Trial-by-Trial Changes in a Nanobody Against an MPN Domain-Containing Protein

Target, MPN domain-containing protein (the chain may be one domain of it): MIALEEGHIDEIRQHGERDYPFECCGLMLGRFDGGRKNVVETYPISNAREEAAKRNRFLIRPEELMRGEKRAREQGLDVVGFYHSHPDDRAVPSQYDLEHAWPTYSYIVIAVEKGHAADLRSWQMESDRSRFNEEEITGGLLTPERNNHASHHHHTHAFATVRRRRI
Starting binder, a nanobody, numbered sequentially along the chain: QVQLVESGGGLVQAGGSLRLSCGASGTGLSIGIMGWYRQASGKQRELVASITSRGYTAYADSVKGRFTISRDNAKNTVYLQMNSLKPEDTAVYYCKAAILRGDEFSYYWGQGTQVTVSS

Every structure and every binding outcome described here is a computed estimate, and only experiment could confirm it.

1. Trial 1 makes the swaps G32Y + Y56L in the parent sequence, and the result is far less likely to bind, by the model. Gly32, in CDR1, only brushes the target's Met66 and Glu69. Tyr56, in CDR2, lies against the target's Phe32 and hydrogen-bonds to the backbone of Gly34. The model finds no binding arrangement it trusts for the variant, so new contacts cannot be read. Leucine is greasy but cannot make tyrosine's side-chain hydrogen bond, which may contribute; the bulk added at 32 may matter too. The parent sequence stays.

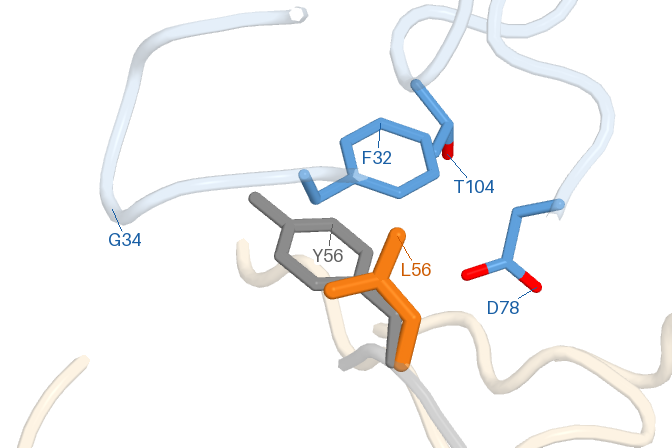
The Y56L swap laid onto the earlier design's pose, with the old side chain in gray, the new one in orange and the target's Phe32, Gly34, Asp78 and Thr104 in blue. Throughout, dashed lines are the polar contacts of just the one model drawn; the discussion ignores those that don't recur across predictions.

2. Trial 2 combines Y56M + Y107S, and predicted affinity is far lower. Tyr56 makes the contacts just described. Tyr107, in CDR3, rests on the target's Pro62, Leu65 and Trp102 and also hydrogen-bonds to Trp102. No trustworthy placement emerges for the variant. Methionine has no hydroxyl and serine has little surface, so both swaps plausibly cost something, but the pair cannot be separated. The parent sequence is unchanged.

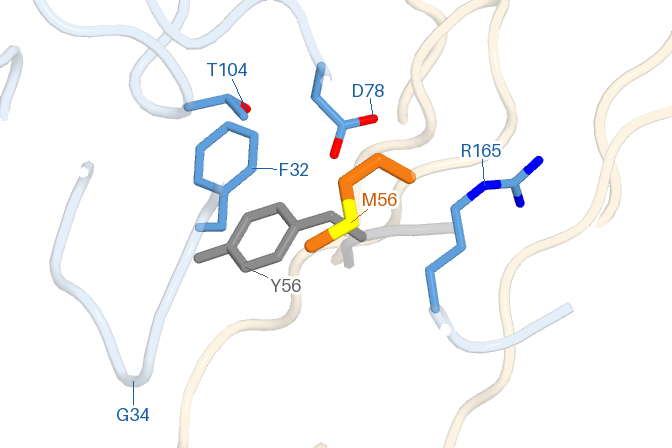
The Y56M swap beside the target's Phe32, Gly34, Asp78, Thr104 and Arg165.

3. Trial 3 carries I33T + F105H, and it ranks far lower than the parent sequence. Ile33, in CDR1, sits against the target's Trp102, Thr104 and Tyr105, while Phe105, in CDR3, covers Pro62, Glu63 and Met66. With both replaced, the predicted complex loses its definition. Threonine and histidine are more polar than the residues they replace, and a likely reason is poorer burial against these largely nonpolar surfaces. The earlier parent sequence is kept.

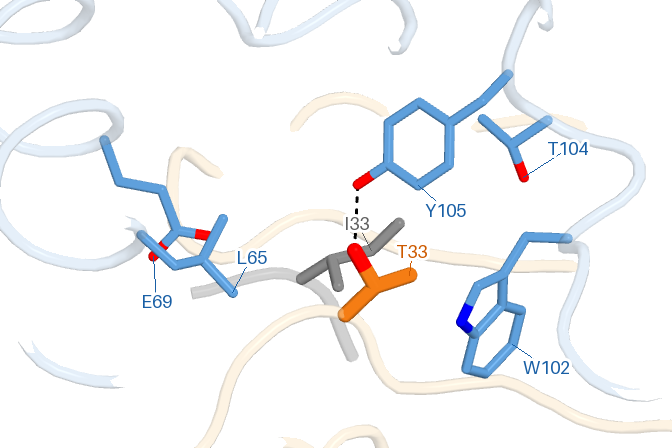
The I33T swap, with the target's Leu65, Glu69, Trp102, Thr104 and Tyr105.

4. Trial 4 tests Y56E + Y107L, which is predicted to weaken binding greatly. Both tyrosines lose their rings and hydroxyls at once: Tyr56 from its place by the target's Phe32 and Gly34, Tyr107 from its place by Pro62, Leu65 and Trp102. The model cannot settle the variant on the target. Glutamate brings a negative charge to an aromatic neighbor, a probable mismatch, whereas leucine keeps nonpolar bulk but gives up the hydrogen bond to Trp102. Neither swap can be blamed alone, and the parent sequence remains.

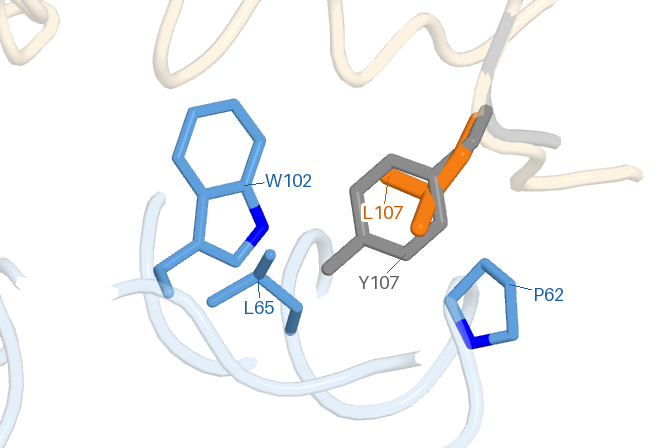
The Y107L swap laid onto the earlier design's pose, near the target's Pro62, Leu65 and Trp102.

5. Trial 5 joins G35K + S50G + F105S, and the variant underperforms the parent sequence in silico by a large margin. Gly35, in CDR1, lightly meets the target's Trp102. Ser50, in CDR2, touches Trp102 and hydrogen-bonds to Thr104, and Phe105 covers Pro62, Glu63 and Met66. No reliable arrangement is predicted afterward. The swaps add a long charged chain at 35 and remove side-chain contacts at 50 and 105; any of these could be costly, and the trial does not say which is. The parent sequence carries on.

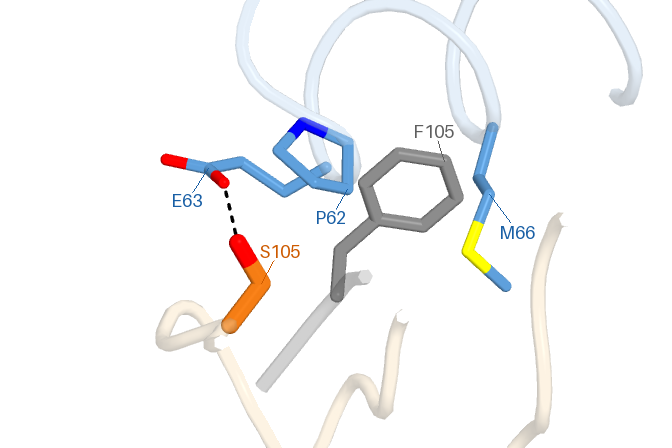
The F105S swap and the target's Pro62, Glu63 and Met66.

6. Trial 6 brings in R54G + I99L, and this version is more likely to bind, by the model. Arg54, in CDR2, lies along the target's Gly76, Leu77 and Asp78; glycine in its place merely grazes Asp78. Ile99, in CDR3, has a slight contact with Met66, and Leu99 has no lasting one. The listed contacts shrink while the prediction improves, so they do not explain the gain. They do suggest that the arginine side chain is dispensable here. This variant becomes the parent sequence.

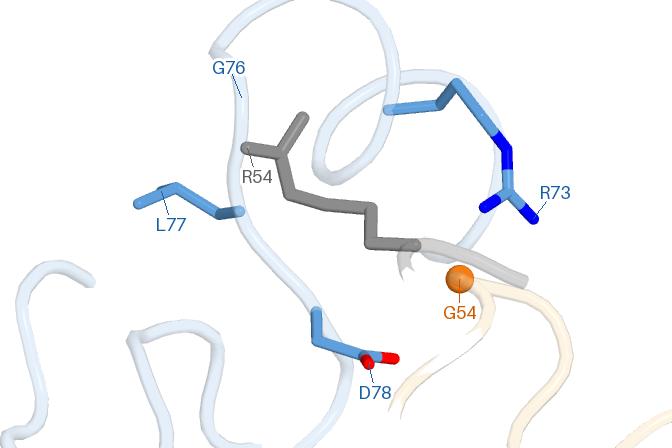
The R54G swap, shown with the target's Arg73, Gly76, Leu77 and Asp78.

7. Trial 7 adds M34A + E104T, and the new version outperforms its parent sequence in silico. Position 34, in CDR1, touches the target's Trp102 only lightly with either residue. In CDR3, Glu104 has no lasting contact, while Thr104 lightly meets Pro62. The binder also shifts on the target, and Tyr56 gains a hydrogen bond to the backbone of Gly35. Threonine is smaller than glutamate and uncharged, which may suit a place beside proline better, though the two swaps are not separated. Both are carried forward.

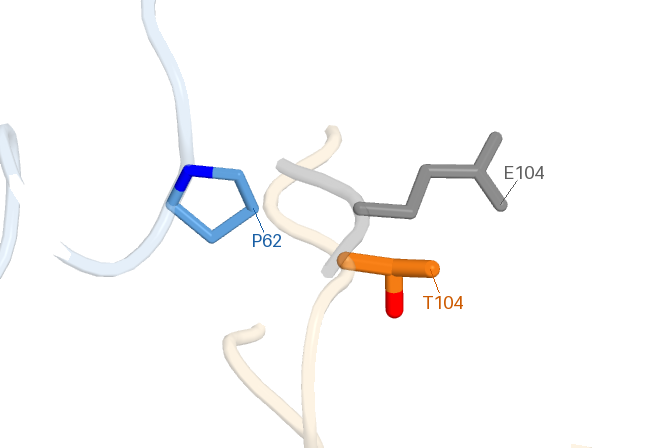
The E104T swap near the target's Pro62, with the old binder laid onto the new pose.

8. Trial 8 pairs S50R + Y56F, and predicted affinity is far lower. In the current parent sequence, Ser50 hydrogen-bonds to the target's Thr104, while Tyr56 lies against Phe32 and hydrogen-bonds to the backbone of Gly35. The variant yields no dependable complex. Phenylalanine keeps the ring and loses only the hydroxyl, so the hydrogen bond may matter; yet arginine, far larger than serine and charged, could be responsible instead. The parent sequence does not change.

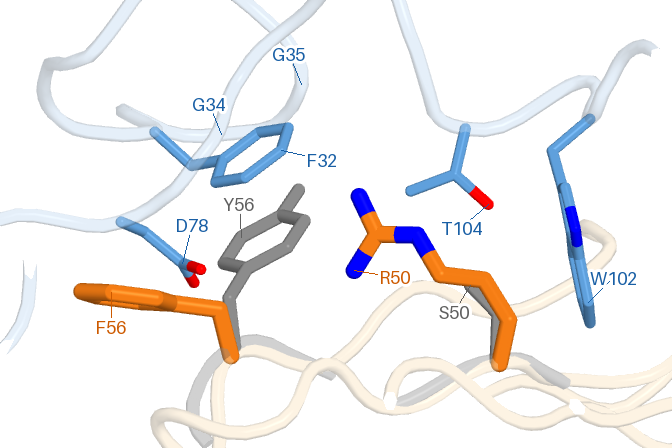
The Y56F and S50R swaps laid onto the earlier design's pose, with the target's Phe32, Gly34, Gly35, Asp78, Trp102 and Thr104.

9. Trial 9 introduces L100Q + Y107T, both in CDR3, and the variant ranks lower than the parent sequence. Gln100 still rests on the target's Met66, as Leu100 does. At 107, tyrosine's broad contact with Trp102 dwindles to a light touch with threonine. Contacts fade elsewhere as well: Tyr37 with Trp102, Thr52 with Asp78, and the Tyr56 hydrogen bond to Gly35. Threonine's small, nonaromatic side chain probably covers the tryptophan poorly, although L100Q may share the cost. The parent sequence holds.

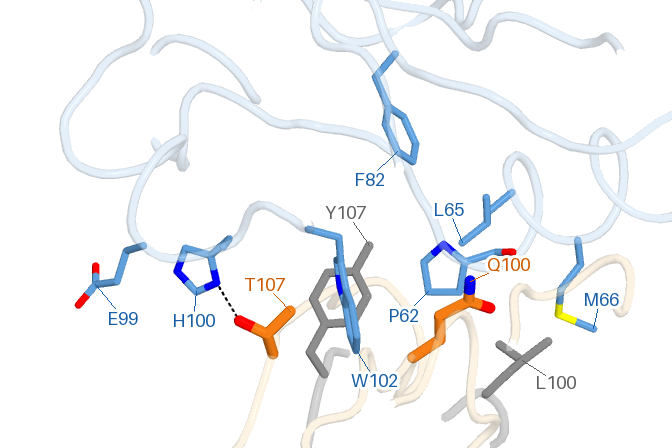
The Y107T and L100Q swaps among the target's Pro62, Leu65, Met66, Phe82, Glu99, His100 and Trp102.

10. Trial 10 puts S50K + A97L into the parent sequence, and the model considers the result far less likely to bind. Ser50 hydrogen-bonds to the target's Thr104, and Ala97, in CDR3, makes slight contact with Trp102. The variant has no predicted placement worth reading. Both new side chains are much larger than the old ones, and crowding near Trp102 and Thr104 is a reasonable suspicion. The swaps are not told apart, and the parent sequence stands.

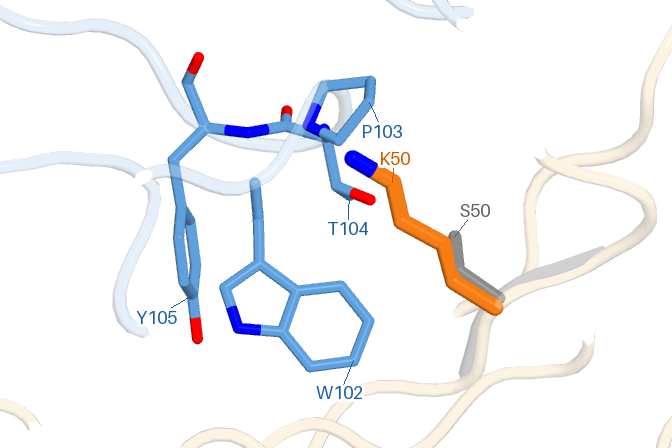
The S50K swap laid onto the earlier design's pose, by the target's Trp102, Pro103, Thr104 and Tyr105.

11. Trial 11 sets Y56V + Y107W against the parent sequence, and binding is predicted to be much weaker. Tyr56 again gives up its contact with the target's Phe32 and its hydrogen bond to the backbone of Gly35. Tyr107, which lies on Trp102, becomes a larger aromatic. The model offers no settled complex. Valine has neither ring nor hydroxyl, a plausible source of loss; whether tryptophan could serve at 107 by itself stays open. The parent sequence is retained.

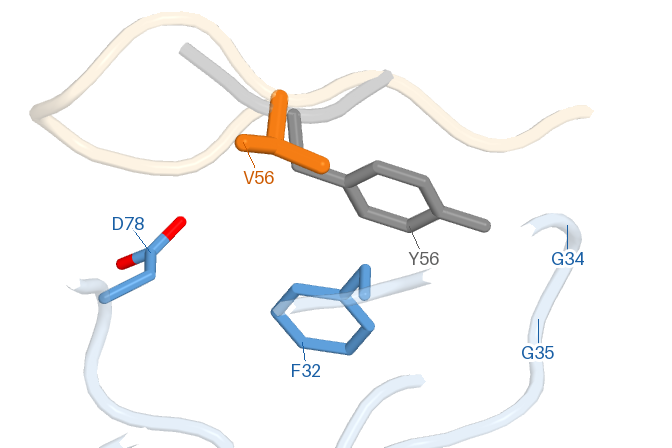
The Y56V swap laid onto the earlier design's pose, near the target's Phe32, Gly34, Gly35 and Asp78.

12. Trial 12 takes up G28S + T57A, and the variant ranks higher than its parent sequence. Position 28, in CDR1, and position 57, in CDR2, have no lasting target contact before or after. The visible changes lie elsewhere: Leu47 now rests on the target's Trp102, and Tyr56 on Thr104. Any benefit from the swaps would therefore be indirect, and the contacts do not show how it arises. Both swaps enter the parent sequence.

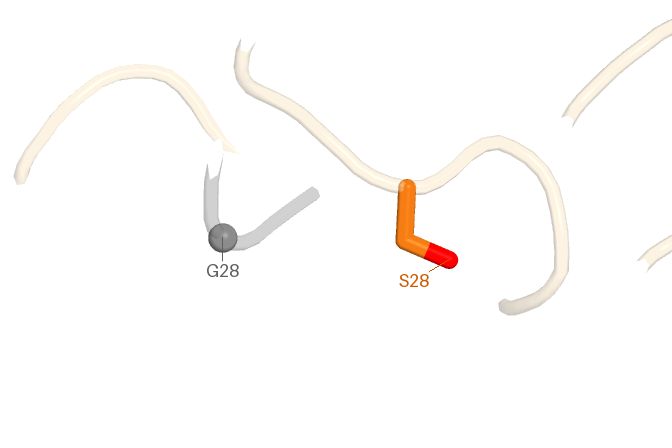
The G28S swap, with the old binder laid onto the new pose; no target residue is close enough to be drawn.

13. Trial 13 applies L100D + F105Y, and predicted affinity is lower. Locally, the contacts look richer. Asp100 sits against the target's Met66, which Leu100 only grazes in this parent sequence. Tyr105 keeps Phe105's contacts with Pro62 and Leu65, adds Met66 and hydrogen-bonds to Glu69. Meanwhile Leu47 loses Trp102 and Tyr56 loses Thr104. A charged aspartate beside nonpolar methionine is a possible penalty, but the pair is not resolved. The parent sequence is left as it was.

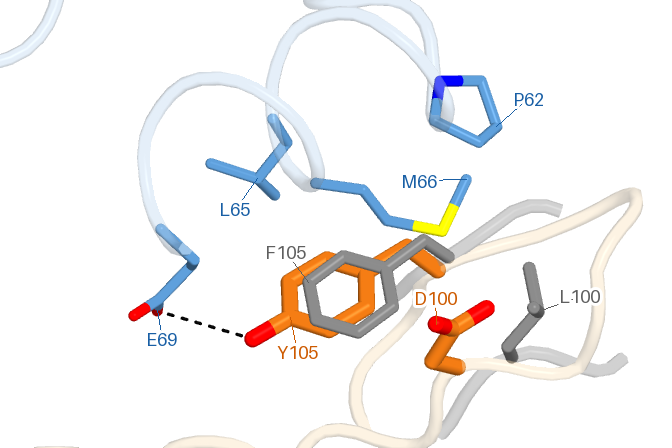
The F105Y and L100D swaps with the target's Pro62, Leu65, Met66 and Glu69.

14. Trial 14 combines I31G + L99V + F105R, and the new version is predicted to strengthen binding. Ile31, in CDR1, has a slight contact with the target's Glu69 that Gly31 lacks, and position 99 touches nothing lasting either way. Phe105 covers Pro62 and Leu65, whereas Arg105 only skims Pro62 and His100. Tyr56 also loses its contact with Thr104. With contacts mostly reduced, the gain has no clear structural explanation and belongs to the three swaps together. They form the next parent sequence.

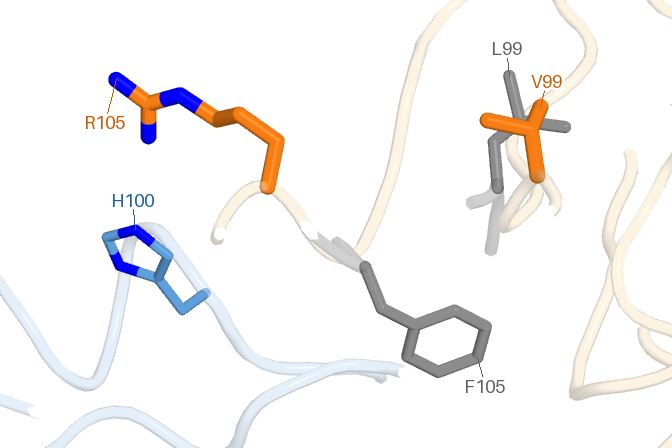
The F105R and L99V swaps near the target's His100, with the old binder laid onto the new pose.

15. Trial 15 makes G32T + L100I, and the variant ranks far lower than the parent sequence. Thr32 touches the target's Glu69 as lightly as Gly32 does. Leu100 rests on Met66, but Ile100 has no lasting contact there. Isoleucine is just as nonpolar as leucine, so the difference may lie in its branched shape, though G32T could also contribute. The parent sequence remains the one from trial 14.

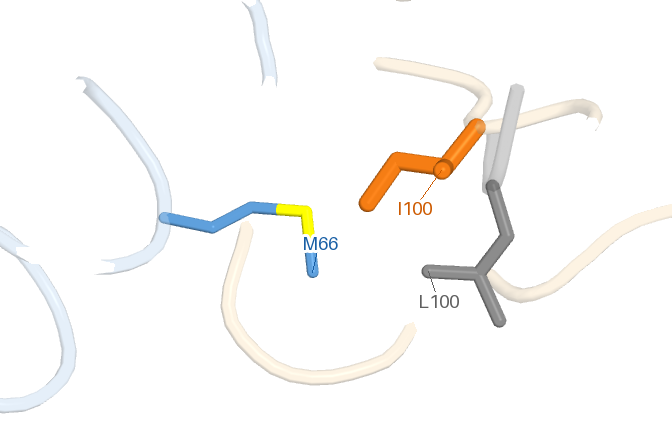
The L100I swap beside the target's Met66.

The overall best is therefore the trial 14 design, which the model ranks far above the starting binder: QVQLVESGGGLVQAGGSLRLSCGASGTSLSGGIAGWYRQASGKQRELVASITSGGYAAYADSVKGRFTISRDNAKNTVYLQMNSLKPEDTAVYYCKAAVLRGDTRSYYWGQGTQVTVSS

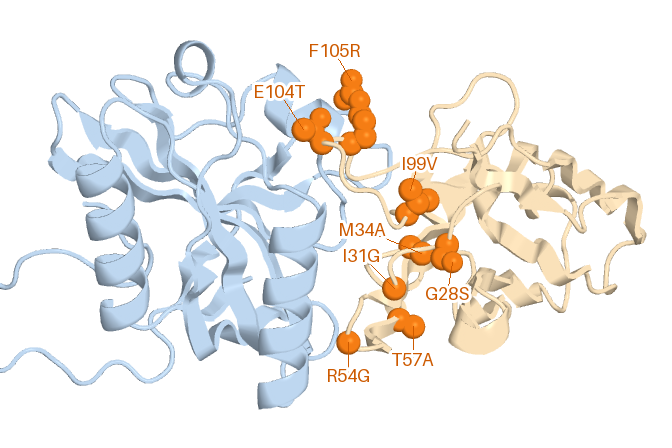
The whole final complex, with the target in pale blue, the binder in pale orange and the side chains that differ from the start as orange spheres.

What this target wants from a binder, as far as the predictions show, is a well-fitted surface around its Trp102, with further holds at Phe32, Met66 and Asp78. At 56, they favor tyrosine, which offers both a ring for Phe32 and a hydrogen bond to the Gly35 backbone; leucine, methionine, glutamate, phenylalanine and valine all fare far worse, though always alongside another swap. At 50, small, polar serine reaches Thr104, and variants with glycine, lysine or arginine there all fall far behind, again in company. At 107, tyrosine against Trp102 is the safest choice. At 100, leucine suits Met66 better than glutamine, aspartate or isoleucine appear to, with the same caution.

Ile33 on Trp102, Thr104 and Tyr105 is worth keeping, since its only replacement, threonine, comes in a failing pair. Tyr37, Glu46, Leu47 and Lys96 also line the final interface but are never swapped, so their importance is untested. More contact is not always better: glycine at 54 is tolerated, and its backbone hydrogen-bonds to Asp78 in the final complex, while an aromatic at 105 is not required, since arginine there belongs to the best design. The predictions advise against bulky or charged residues at 50, loss of the tyrosines at 56 and 107, and judging a swap by its local contacts alone.